Start with an arginine. It sits on a helix of the target, a DUF222 domain-containing protein from Solirubrobacterales, and it offers a binder two things at once: a long side chain to pack against and a positive charge to pair with. The binder is a nanobody, a single antibody domain that reaches its target mainly through three loops, CDR1, CDR2 and CDR3. Every structure and every shift in binding below is a model's computed judgment of the interface; nothing here is measured.

Target sequence: MDGLQMTTPGPQHLRALERANRVRLARAELKRRIADGEVSAAEVLLSSPWEASSMAIGDVLMSQRRWGSTRCRKFLAMFRLAETKSVGSLTERQRHALAAQLDAHASIERGACRIDVAPELVSA
Starting binder sequence: EVQLVESGGGVVQPGGSLRLSCAASGSISIIYGMAWYRQAPGKQRELVALILPNGSTFSADSVKGRFTISRVNAKDTVYLQMNSLRPEDTALYYCYMFTKRGKSGSSYWGQGTLVTVSS

This is the structural model for those sequences.
């Protein structure tokens, strides 16, 4: 009974592969949408859509433009979160705190250029 | 629109204490969370402490055990009690308040209050 039949894919095995491929493609599309600004990383962490639930939070964060591993680690250090922790395993408290800090970070970048005075402009 | 006014900054010796306060005014909507950030000279603005409606808090490791954030929901007021102050705590401290879901335009900054820790 064992031997020969175990090398032939069954319907259950094929359905698992199809589901895995759907998840992979949906995540690739989600990362693209985050990079393009179509959806914010904050909203993804808050809502935990089905394709994101098993993604690492670092992967969500680093899908944002100009976000590399260094920025990601500094951001997560406040919350004592590893970048490998899955989105689905975040508590409600962690979701709101992370989203709030992402919004603050974006606001800081927008506001930083409004008030700064270049050194040349200050010199007489 | 919501306006935030910080107070309580000043000059203090190392080991000293200060209490910062921040009050919201204007068209106050449902404020979900409140926080303090700081920006030292030449550094990026960083989160110091955050408080949520249920009393849950997050604090930077550099201030844990020394700084305590608290809030008075009925007044939309947040406090930062700063104890055992060190020279590296010298910074402009900003109040930050946000509504639920992190919506763009649903967060607010104060203008900052200066804390200087020097001997």
């Amino acid at each position: 009974m064992d031997g020969l039949q175990m090398t032939t894919p069954g319907p259950q095995h094929l359905r698992a592969l199809e589901r895995a491929n759907r998840v992979r493609l949906a995540r690739a599309e989600l990362k693209r949408r985050i990079a393009d600004g179509e959806v914010s990383a904050a909203e993804v962490l808050l809502s935990s859509p089905w394709e994101a639930s098993s993604m690492a939070i670092g992967d969500v964060l680093m899908s944002q433009r100009r976000w590399g591993s260094t920025r990601c680690r500094k951001f997560l250090a406040m919350f004592r979160l590893a970048e490998t922790k899955s989105v689905g395993s975040l508590t409600e408290r962690q979701r709101h705190a992370l989203a709030a800090q992402l919004d603050a970070h974006a606001s800081i970048e927008r506001g930083a250029c409004r008030i700064d005075v270049a050194p040349e402009l200050v010199s007489a | 629109e919501v306006q935030l006014v910080e107070s309580g900054g000043g000059v203090v010796q190392p080991g000293g204490s200060l209490r910062l306060s921040c009050a919201a005014s204007g068209s106050i909507s449902i404020i979900y969370g409140m926080a303090w950030y700081r920006q030292a000279p030449g550094k990026q603005r960083e989160l110091v402490a955050l408080i949520l409606p249920n009393g849950s808090t997050f604090s930077a490791d550099s201030v844990k055990g020394r700084f305590t954030i608290s809030r008075v929901n009925a007044k939309d007021t947040v406090y930062l009690q700063m104890n055992s102050l060190r020279p590296e705590d010298t910074a402009l401290y900003y109040c930050y308040m946000f509504t639920k879901r992190g919506k763009s335009g649903s967060s607010y900054w104060g203008q900052g209050t200066l804390v200087t820790v020097s001997s």

Residues are numbered straight along each chain, not by an antibody scheme. The arginine is target R93. In the starting design, binder L52, S56 and F58, all in CDR2, pack on it. Nearby, binder L50 packs on target A97, and Y32 in CDR1 packs on target H96. In CDR3, Y96 packs on target A104 and its side chain hydrogen-bonds to that residue's backbone, while F98 packs on target A100. Framework residues frame the site: W109 packs on target A104 and I108 and hydrogen-bonds to S107, and D61 forms a salt bridge with target R80. The starting design is the first running best, and each step below is compared with the running best of its moment.

Problem: Thinking about L52T with S56L for the binder, both in CDR2. Worth it?

Solution: Probably not; binding is predicted to fall, by a plain margin, and the running best stays. In the starting design both side chains pack on target R93. After the changes neither does: T52 packs on H96 and L56 on E92, while the pose shifts. Y37 gains a hydrogen bond to the backbone of A100 and L50 now packs on H96, but these don't make up the difference. A likely reason is that leucine, being apolar, has little to offer a charged glutamate. The two changes came together, so neither can be blamed alone.

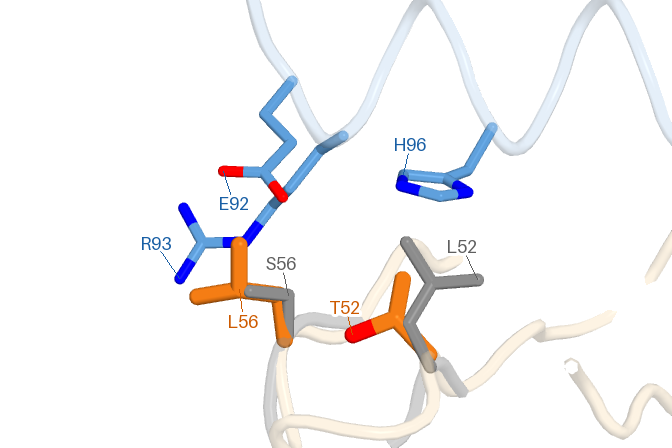
L52T and S56L near target residues E92, R93 and H96, with the old side chains in gray, the new ones in orange and the target's residues in blue. Throughout, dashed lines are the polar contacts of just the one model drawn; only those that persist from model to model count as bonds in the text.

Problem: Is the set S56W, F58A and S59L in CDR2, with Y96I in CDR3, tolerated without loss of affinity?

Solution: No, affinity is predicted to be lost, and by a large margin. The model no longer settles on a trustworthy pose, so there are no new contacts to read. What goes missing is clearer. F58 packs on target F79, R93, Q94 and A97, and alanine is probably too small to cover that ground. Y96I also removes the side chain that hydrogen-bonds to the backbone of A104. S59 only grazes M78, so it had less to lose. The running best is unchanged.

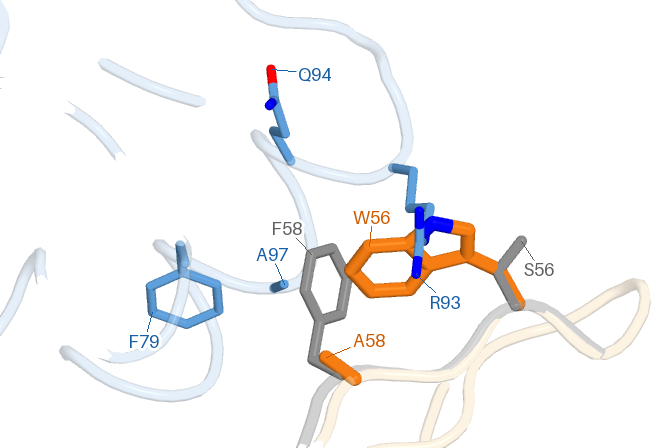
F58A and S56W beside target residues F79, R93, Q94 and A97.

Problem: What does Y96V with G102K, both in CDR3, do to binding?

Solution: It is predicted to weaken binding greatly, and the running best stands. Again no reliable pose comes back. Y96 packs on target A104 and hydrogen-bonds to its backbone; valine has no polar group in its side chain, so it cannot make that bond, which may be part of the loss. G102 only brushes target L46 and D103. A lysine there could in principle pair with the aspartate's negative charge, but the prediction shows no benefit from it.

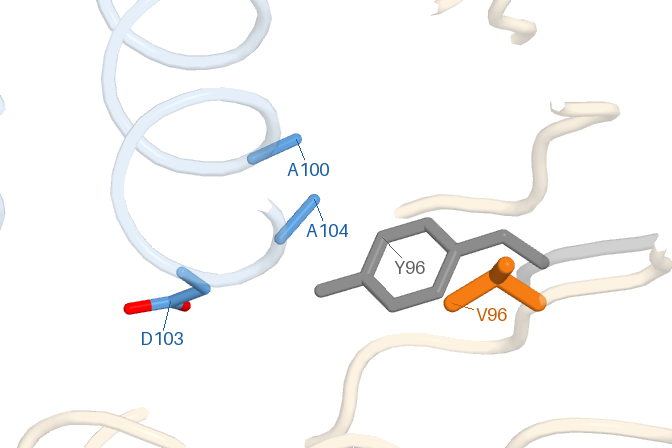
Y96V beside target residues A100, D103 and A104.

Problem: Does the L50E and S56P variant, changed twice in CDR2, weaken or strengthen the association of the binder with the target?

Solution: It is predicted to weaken it, by a large margin, so the running best remains. L50 packs on target A97, a small apolar residue, and S56 packs on R93. The variant has no dependable pose to compare. The probable trouble is glutamate, which puts a charge where an apolar side chain met an apolar partner. Proline at 56 may contribute too, and this step cannot separate them.

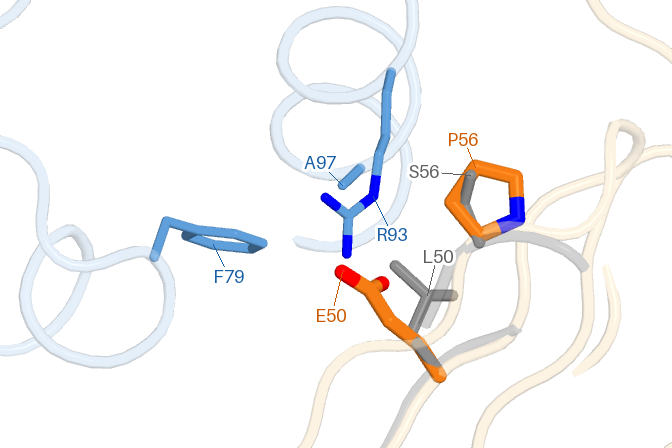
L50E and S56P beside target residues F79, R93 and A97.

Problem: Tell me what Y32V in CDR1, S56L in CDR2, and Y96T and G102M in CDR3 together do to affinity for the target.

Solution: They are predicted to lower it greatly, with no pose to trust, and the running best is kept. Y32 packs on target H96, S56 on R93, and Y96 on A104 with its hydrogen bond to the backbone there; G102 merely grazes L46 and D103. Threonine keeps a hydroxyl at position 96 but drops the aromatic ring, so a polar group alone may not be enough. With four changes at once, that stays a suggestion.

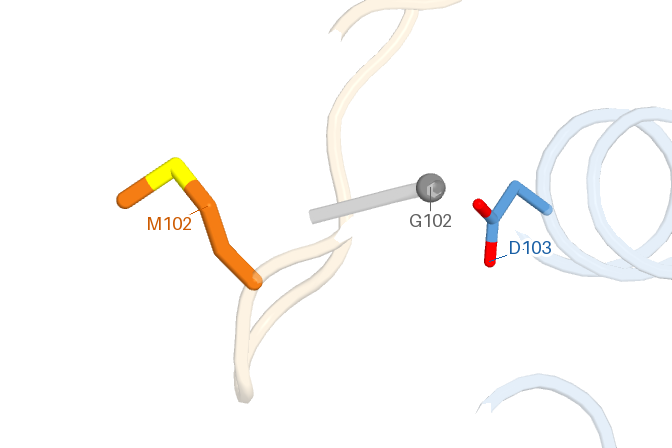
G102M beside target residue D103.

Problem: Would the S56Y and F58L variant, with two changes in CDR2, bind the target less well than the running best?

Solution: No, it is predicted to bind better, by a plain margin, and it becomes the new running best. Y56 packs on target R93 as S56 did, but with a much larger side chain. L58 still packs on F79, though it gives up the contacts F58 had with R93, Q94 and A97. The gain plausibly comes from the aromatic ring, a good surface for an arginine side chain to lie against. The pair was tested together, so the credit is shared.

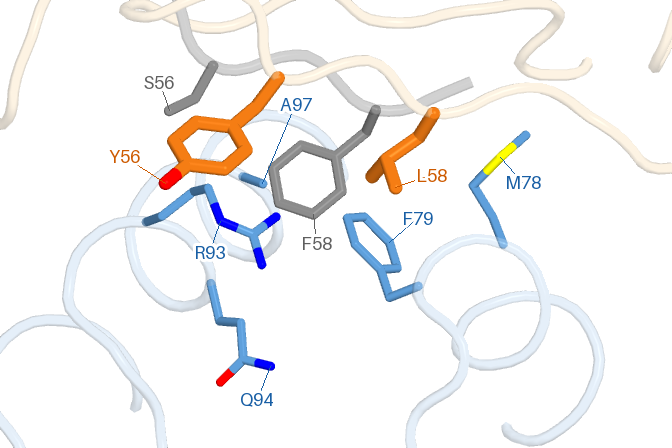
F58L and S56Y beside target residues M78, F79, R93, Q94 and A97.

Problem: Thinking about Y56I in CDR2 with Y96R in CDR3 for the binder. Worth it?

Solution: Probably not; a large fall in binding is predicted, and both changes are dropped. In the running best, Y56 packs on target R93, while Y96 packs on A100 and A104 and hydrogen-bonds to the backbone of A100. The variant yields no confident placement. Both changes remove an aromatic ring, and arginine at 96 also brings a positive charge to a spot lined by alanines, which may suit it badly.

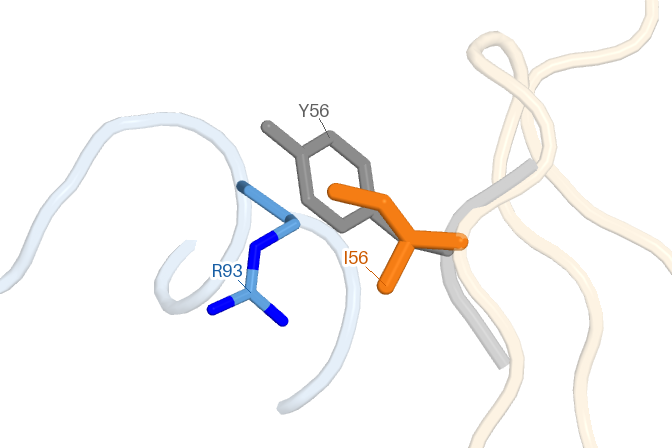
Y56I beside target residue R93.

Problem: Is N54D in CDR2, together with G105T in CDR3, tolerated without loss of affinity?

Solution: Yes, and affinity is even predicted to improve, plainly enough to make this the new running best. N54 had no steady contact with the target; D54 forms a salt bridge with target R93, negative against positive, which is the likeliest source of the gain. T105, where glycine touched nothing, now grazes E43, L46 and D103. The pose shifts as well: Y32 adds packing on L46, L52 packs on H96, and Y96 gains a hydrogen bond to D103, while K100 lets go of H96. G105T may therefore have a share in the result.

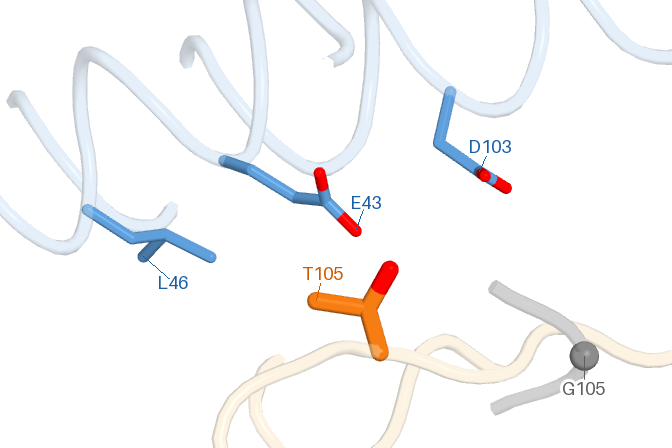
G105T beside target residues E43, L46 and D103.

Problem: What does the set Y32A in CDR1, L58N in CDR2, and F98S and S107A in CDR3 do to binding?

Solution: It is predicted to weaken binding greatly, so the running best holds. Y32 packed on target L46 and H96; A32 reaches nothing steadily. F98 packed on L46, A99, A100 and D103; S98 keeps only A100 and adds a hydrogen bond to D103. N58 trades packing on F79 for packing on M78 and a hydrogen bond to its backbone. Binder S107 loses its hydrogen bond to D103 on becoming alanine. The pose shifts, and other contacts come and go. The new polar contacts probably don't repay the apolar and aromatic surface given up.

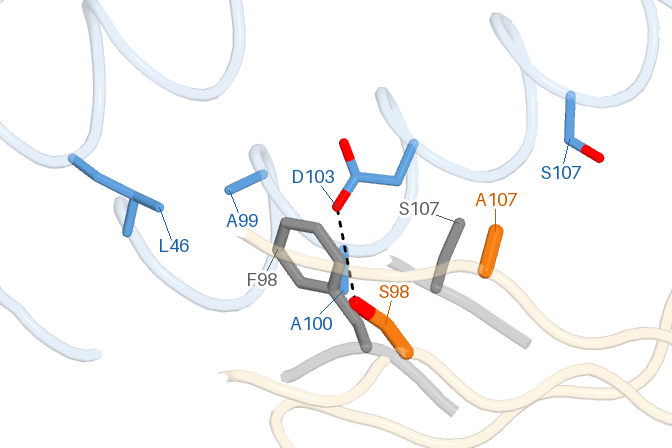
F98S and S107A beside target residues L46, A99, A100, D103 and S107.

Problem: Does the D54N, Y56N, F98S and S104I variant, changed in CDR2 and CDR3, weaken or strengthen the association of the binder with the target?

Solution: It is predicted to weaken it, again by a large margin, and nothing is carried forward. Asparagine is close to aspartate in size but uncharged, so the salt bridge from position 54 to target R93 disappears, a likely part of the loss. N56 still packs on R93. S98 packs only on A100, and I104 loses the hydrogen bond S104 made to E43. The pose shifts; T105 picks up a hydrogen bond to D103 while Y96 loses its own.

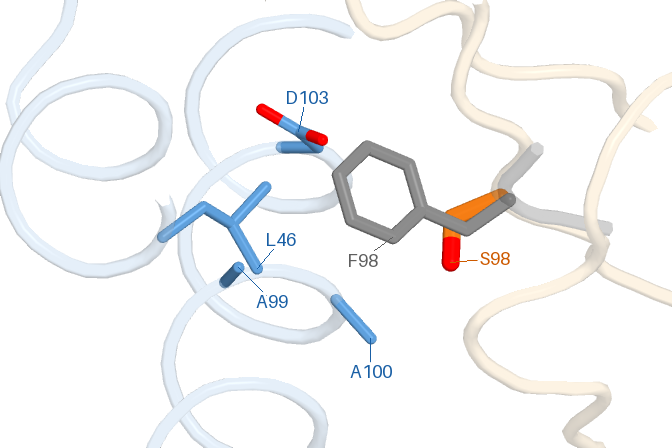
F98S beside target residues L46, A99, A100 and D103.

Problem: Tell me what I30N in CDR1, Y56D and L58F in CDR2, and S104G in CDR3 do to affinity for the target.

Solution: Together they are predicted to lower it greatly, and the running best stays. The contacts don't fully explain why. D56 still packs on target R93, F58 still packs on F79, and position 30 touches nothing before or after. S104 does lose its hydrogen bond to E43, with G104 only skimming that residue, and the pose shifts. Losing the ring at 56 is one candidate, but aspartate near an arginine might have been expected to do better than this.

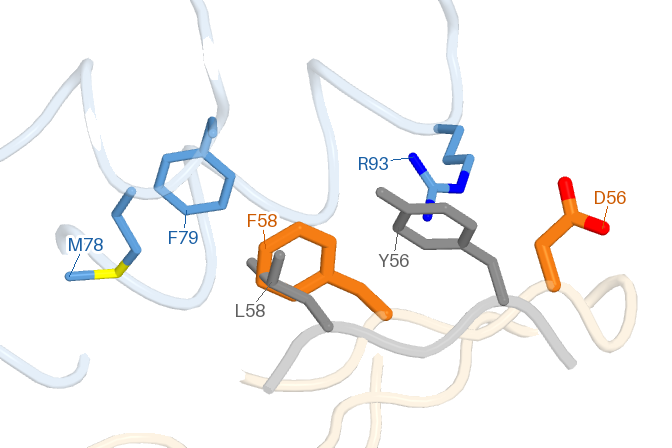
L58F and Y56D beside target residues M78, F79 and R93.

Problem: Would the S29F and R101S variant, with one change in CDR1 and one in CDR3, bind the target less well than the running best?

Solution: Yes, it is predicted to bind much less well, and the running best is kept. Neither S29 nor R101 holds a steady contact with the target, and the variant gives no reliable pose, so the contacts leave this loss unexplained. The lesson is modest: a residue that doesn't touch the target is not automatically free to change.

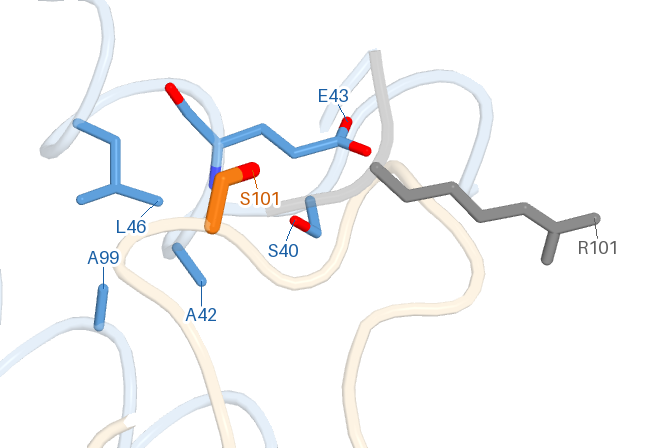
R101S beside target residues S40, A42, E43, L46 and A99.

Problem: Thinking about I30N and G33A in CDR1, with T99K and S104G in CDR3, for the binder. Worth it?

Solution: Probably, yes. A plain gain in binding is predicted, and all four changes enter the new running best. The contacts hardly show why: N30 and K99 touch nothing steadily, A33 just grazes target A100, and G104 gives up the hydrogen bond to E43. That bond, then, is evidently not essential in the model. I30N and S104G also appeared in the failed set with Y56D and L58F, so suspicion there moves toward the two CDR2 changes.

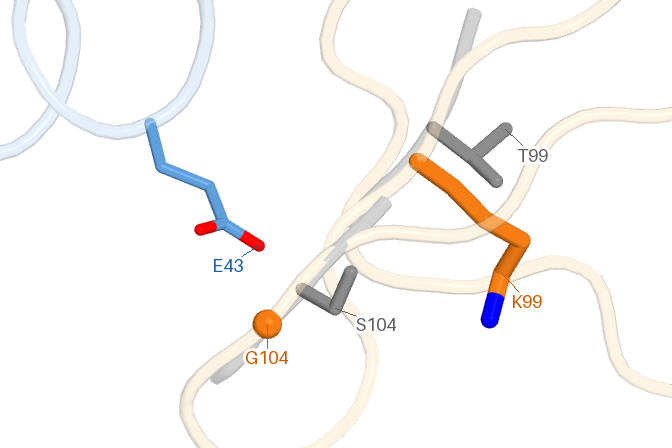
S104G and T99K beside target residue E43.

Problem: Is the set P53G, Y56M and L58F in CDR2, with R101K in CDR3, tolerated without loss of affinity?

Solution: Yes, it is predicted to be tolerated with affinity about unchanged; with no gain, the running best stays as it was. M56 packs on target R93 as Y56 does, perhaps because methionine is also long enough to cover it. F58 keeps F79 and adds A97. L52 also packs on A97, and Y96 gains a hydrogen bond to the backbone of A104. Positions 53 and 101 touch nothing steadily either way. Since L58F is harmless in this company, Y56D looks the more suspect of the earlier pair.

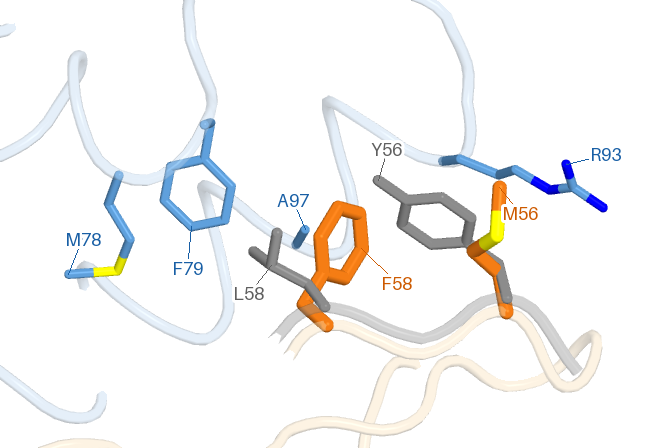
L58F and Y56M beside target residues M78, F79, R93 and A97.

Problem: What does D54N in CDR2 with F98D in CDR3 do to binding?

Solution: It is predicted to weaken binding greatly, and the running best is untouched. N54 loses the salt bridge to target R93. D98 gives up packing on L46, A99, A100 and D103, and instead hydrogen-bonds to target S107 and forms a salt bridge with R110, in a different pose altogether. A charged side chain is probably a poor stand-in for an aromatic ring against this largely apolar patch, even when it finds a partner elsewhere.

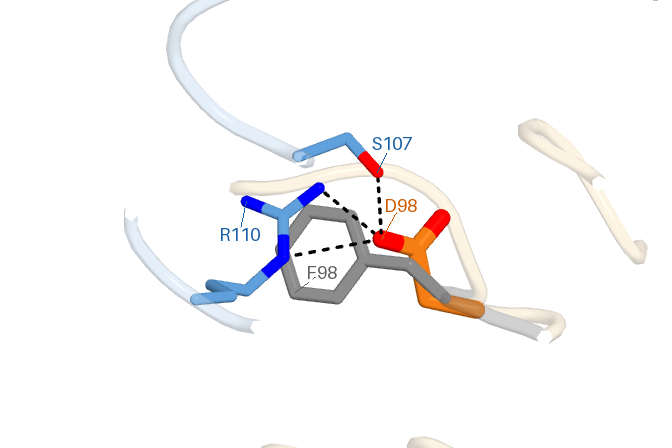
F98D beside target residues S107 and R110.

Problem: Does the L50N and F98N variant, changed in CDR2 and CDR3, weaken or strengthen the association of the binder with the target?

Solution: It is predicted to weaken it, by a large margin, and neither change is kept. N50 only skims target A97, where L50 packed. N98 packs on A100 and hydrogen-bonds to D103, but loses L46 and A99. The pose shifts: Y96 gains a hydrogen bond to the backbone of A104 and K100 packs on H96, while Y32 loses L46 and L52 loses H96. Both changes put a polar side chain where an apolar one had packed, the likely common fault.

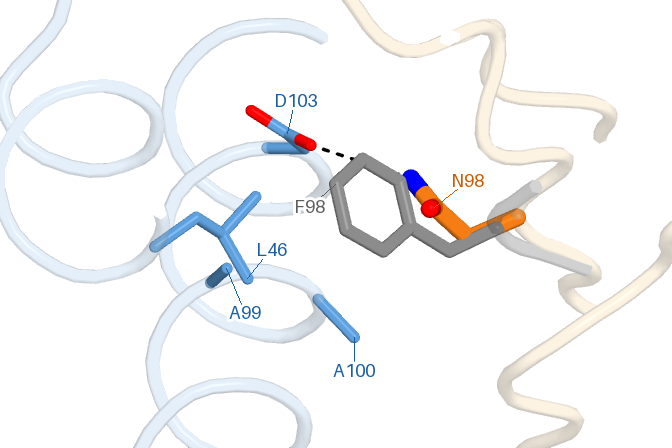
F98N beside target residues L46, A99, A100 and D103.

The overall best is therefore the running best that came from I30N, G33A, T99K and S104G, built on S56Y, F58L, N54D and G105T. It is predicted to bind far better than the starting design.

Final binder sequence: EVQLVESGGGVVQPGGSLRLSCAASGSISNIYAMAWYRQAPGKQRELVALILPDGYTLSADSVKGRFTISRVNAKDTVYLQMNSLRPEDTALYYCYMFKKRGKGTSSYWGQGTLVTVSS

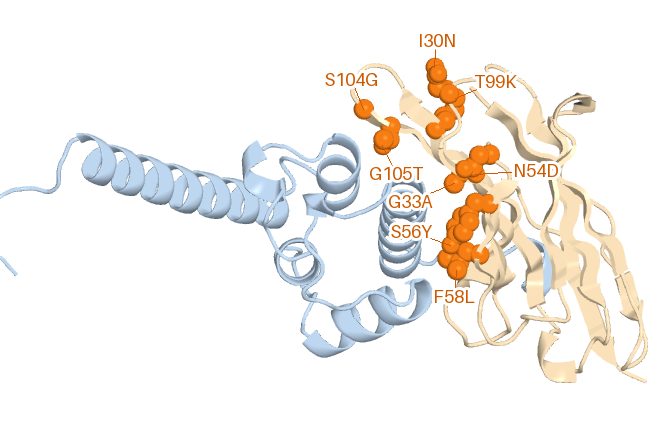
The whole final complex, with the target in pale blue, the binder in pale orange and the side chains that differ from the start as orange spheres.

What does this target want from a binder? The predictions favor meeting R93 with both charge and surface: an aspartate at 54 to pair with it, and a large side chain at 56 to pack on it. Tyrosine is the choice carried forward there, and methionine held level in mixed company. Leucine, isoleucine, proline, tryptophan, asparagine and aspartate at 56 all appeared only in losing sets, so size alone is no guarantee.

Along the alanine-rich helix, the predictions favor aromatic side chains at 96 and 98. Valine, isoleucine, threonine and arginine at 96, and serine, aspartate and asparagine at 98, all came with large predicted losses, though always beside other changes. Position 50 appears to want an apolar side chain against A97, and 58 a leucine or phenylalanine against F79; alanine and asparagine at 58 fell in losing sets. Y32 and L52 look worth keeping, on thinner evidence.

The things to avoid are polar or charged replacements on the apolar patch, even those that find a new hydrogen bond, and casual changes at positions that seem idle. R45 and W109, which pack on the far end of the site in the final design, were never varied, so their importance is a reasonable guess rather than a lesson.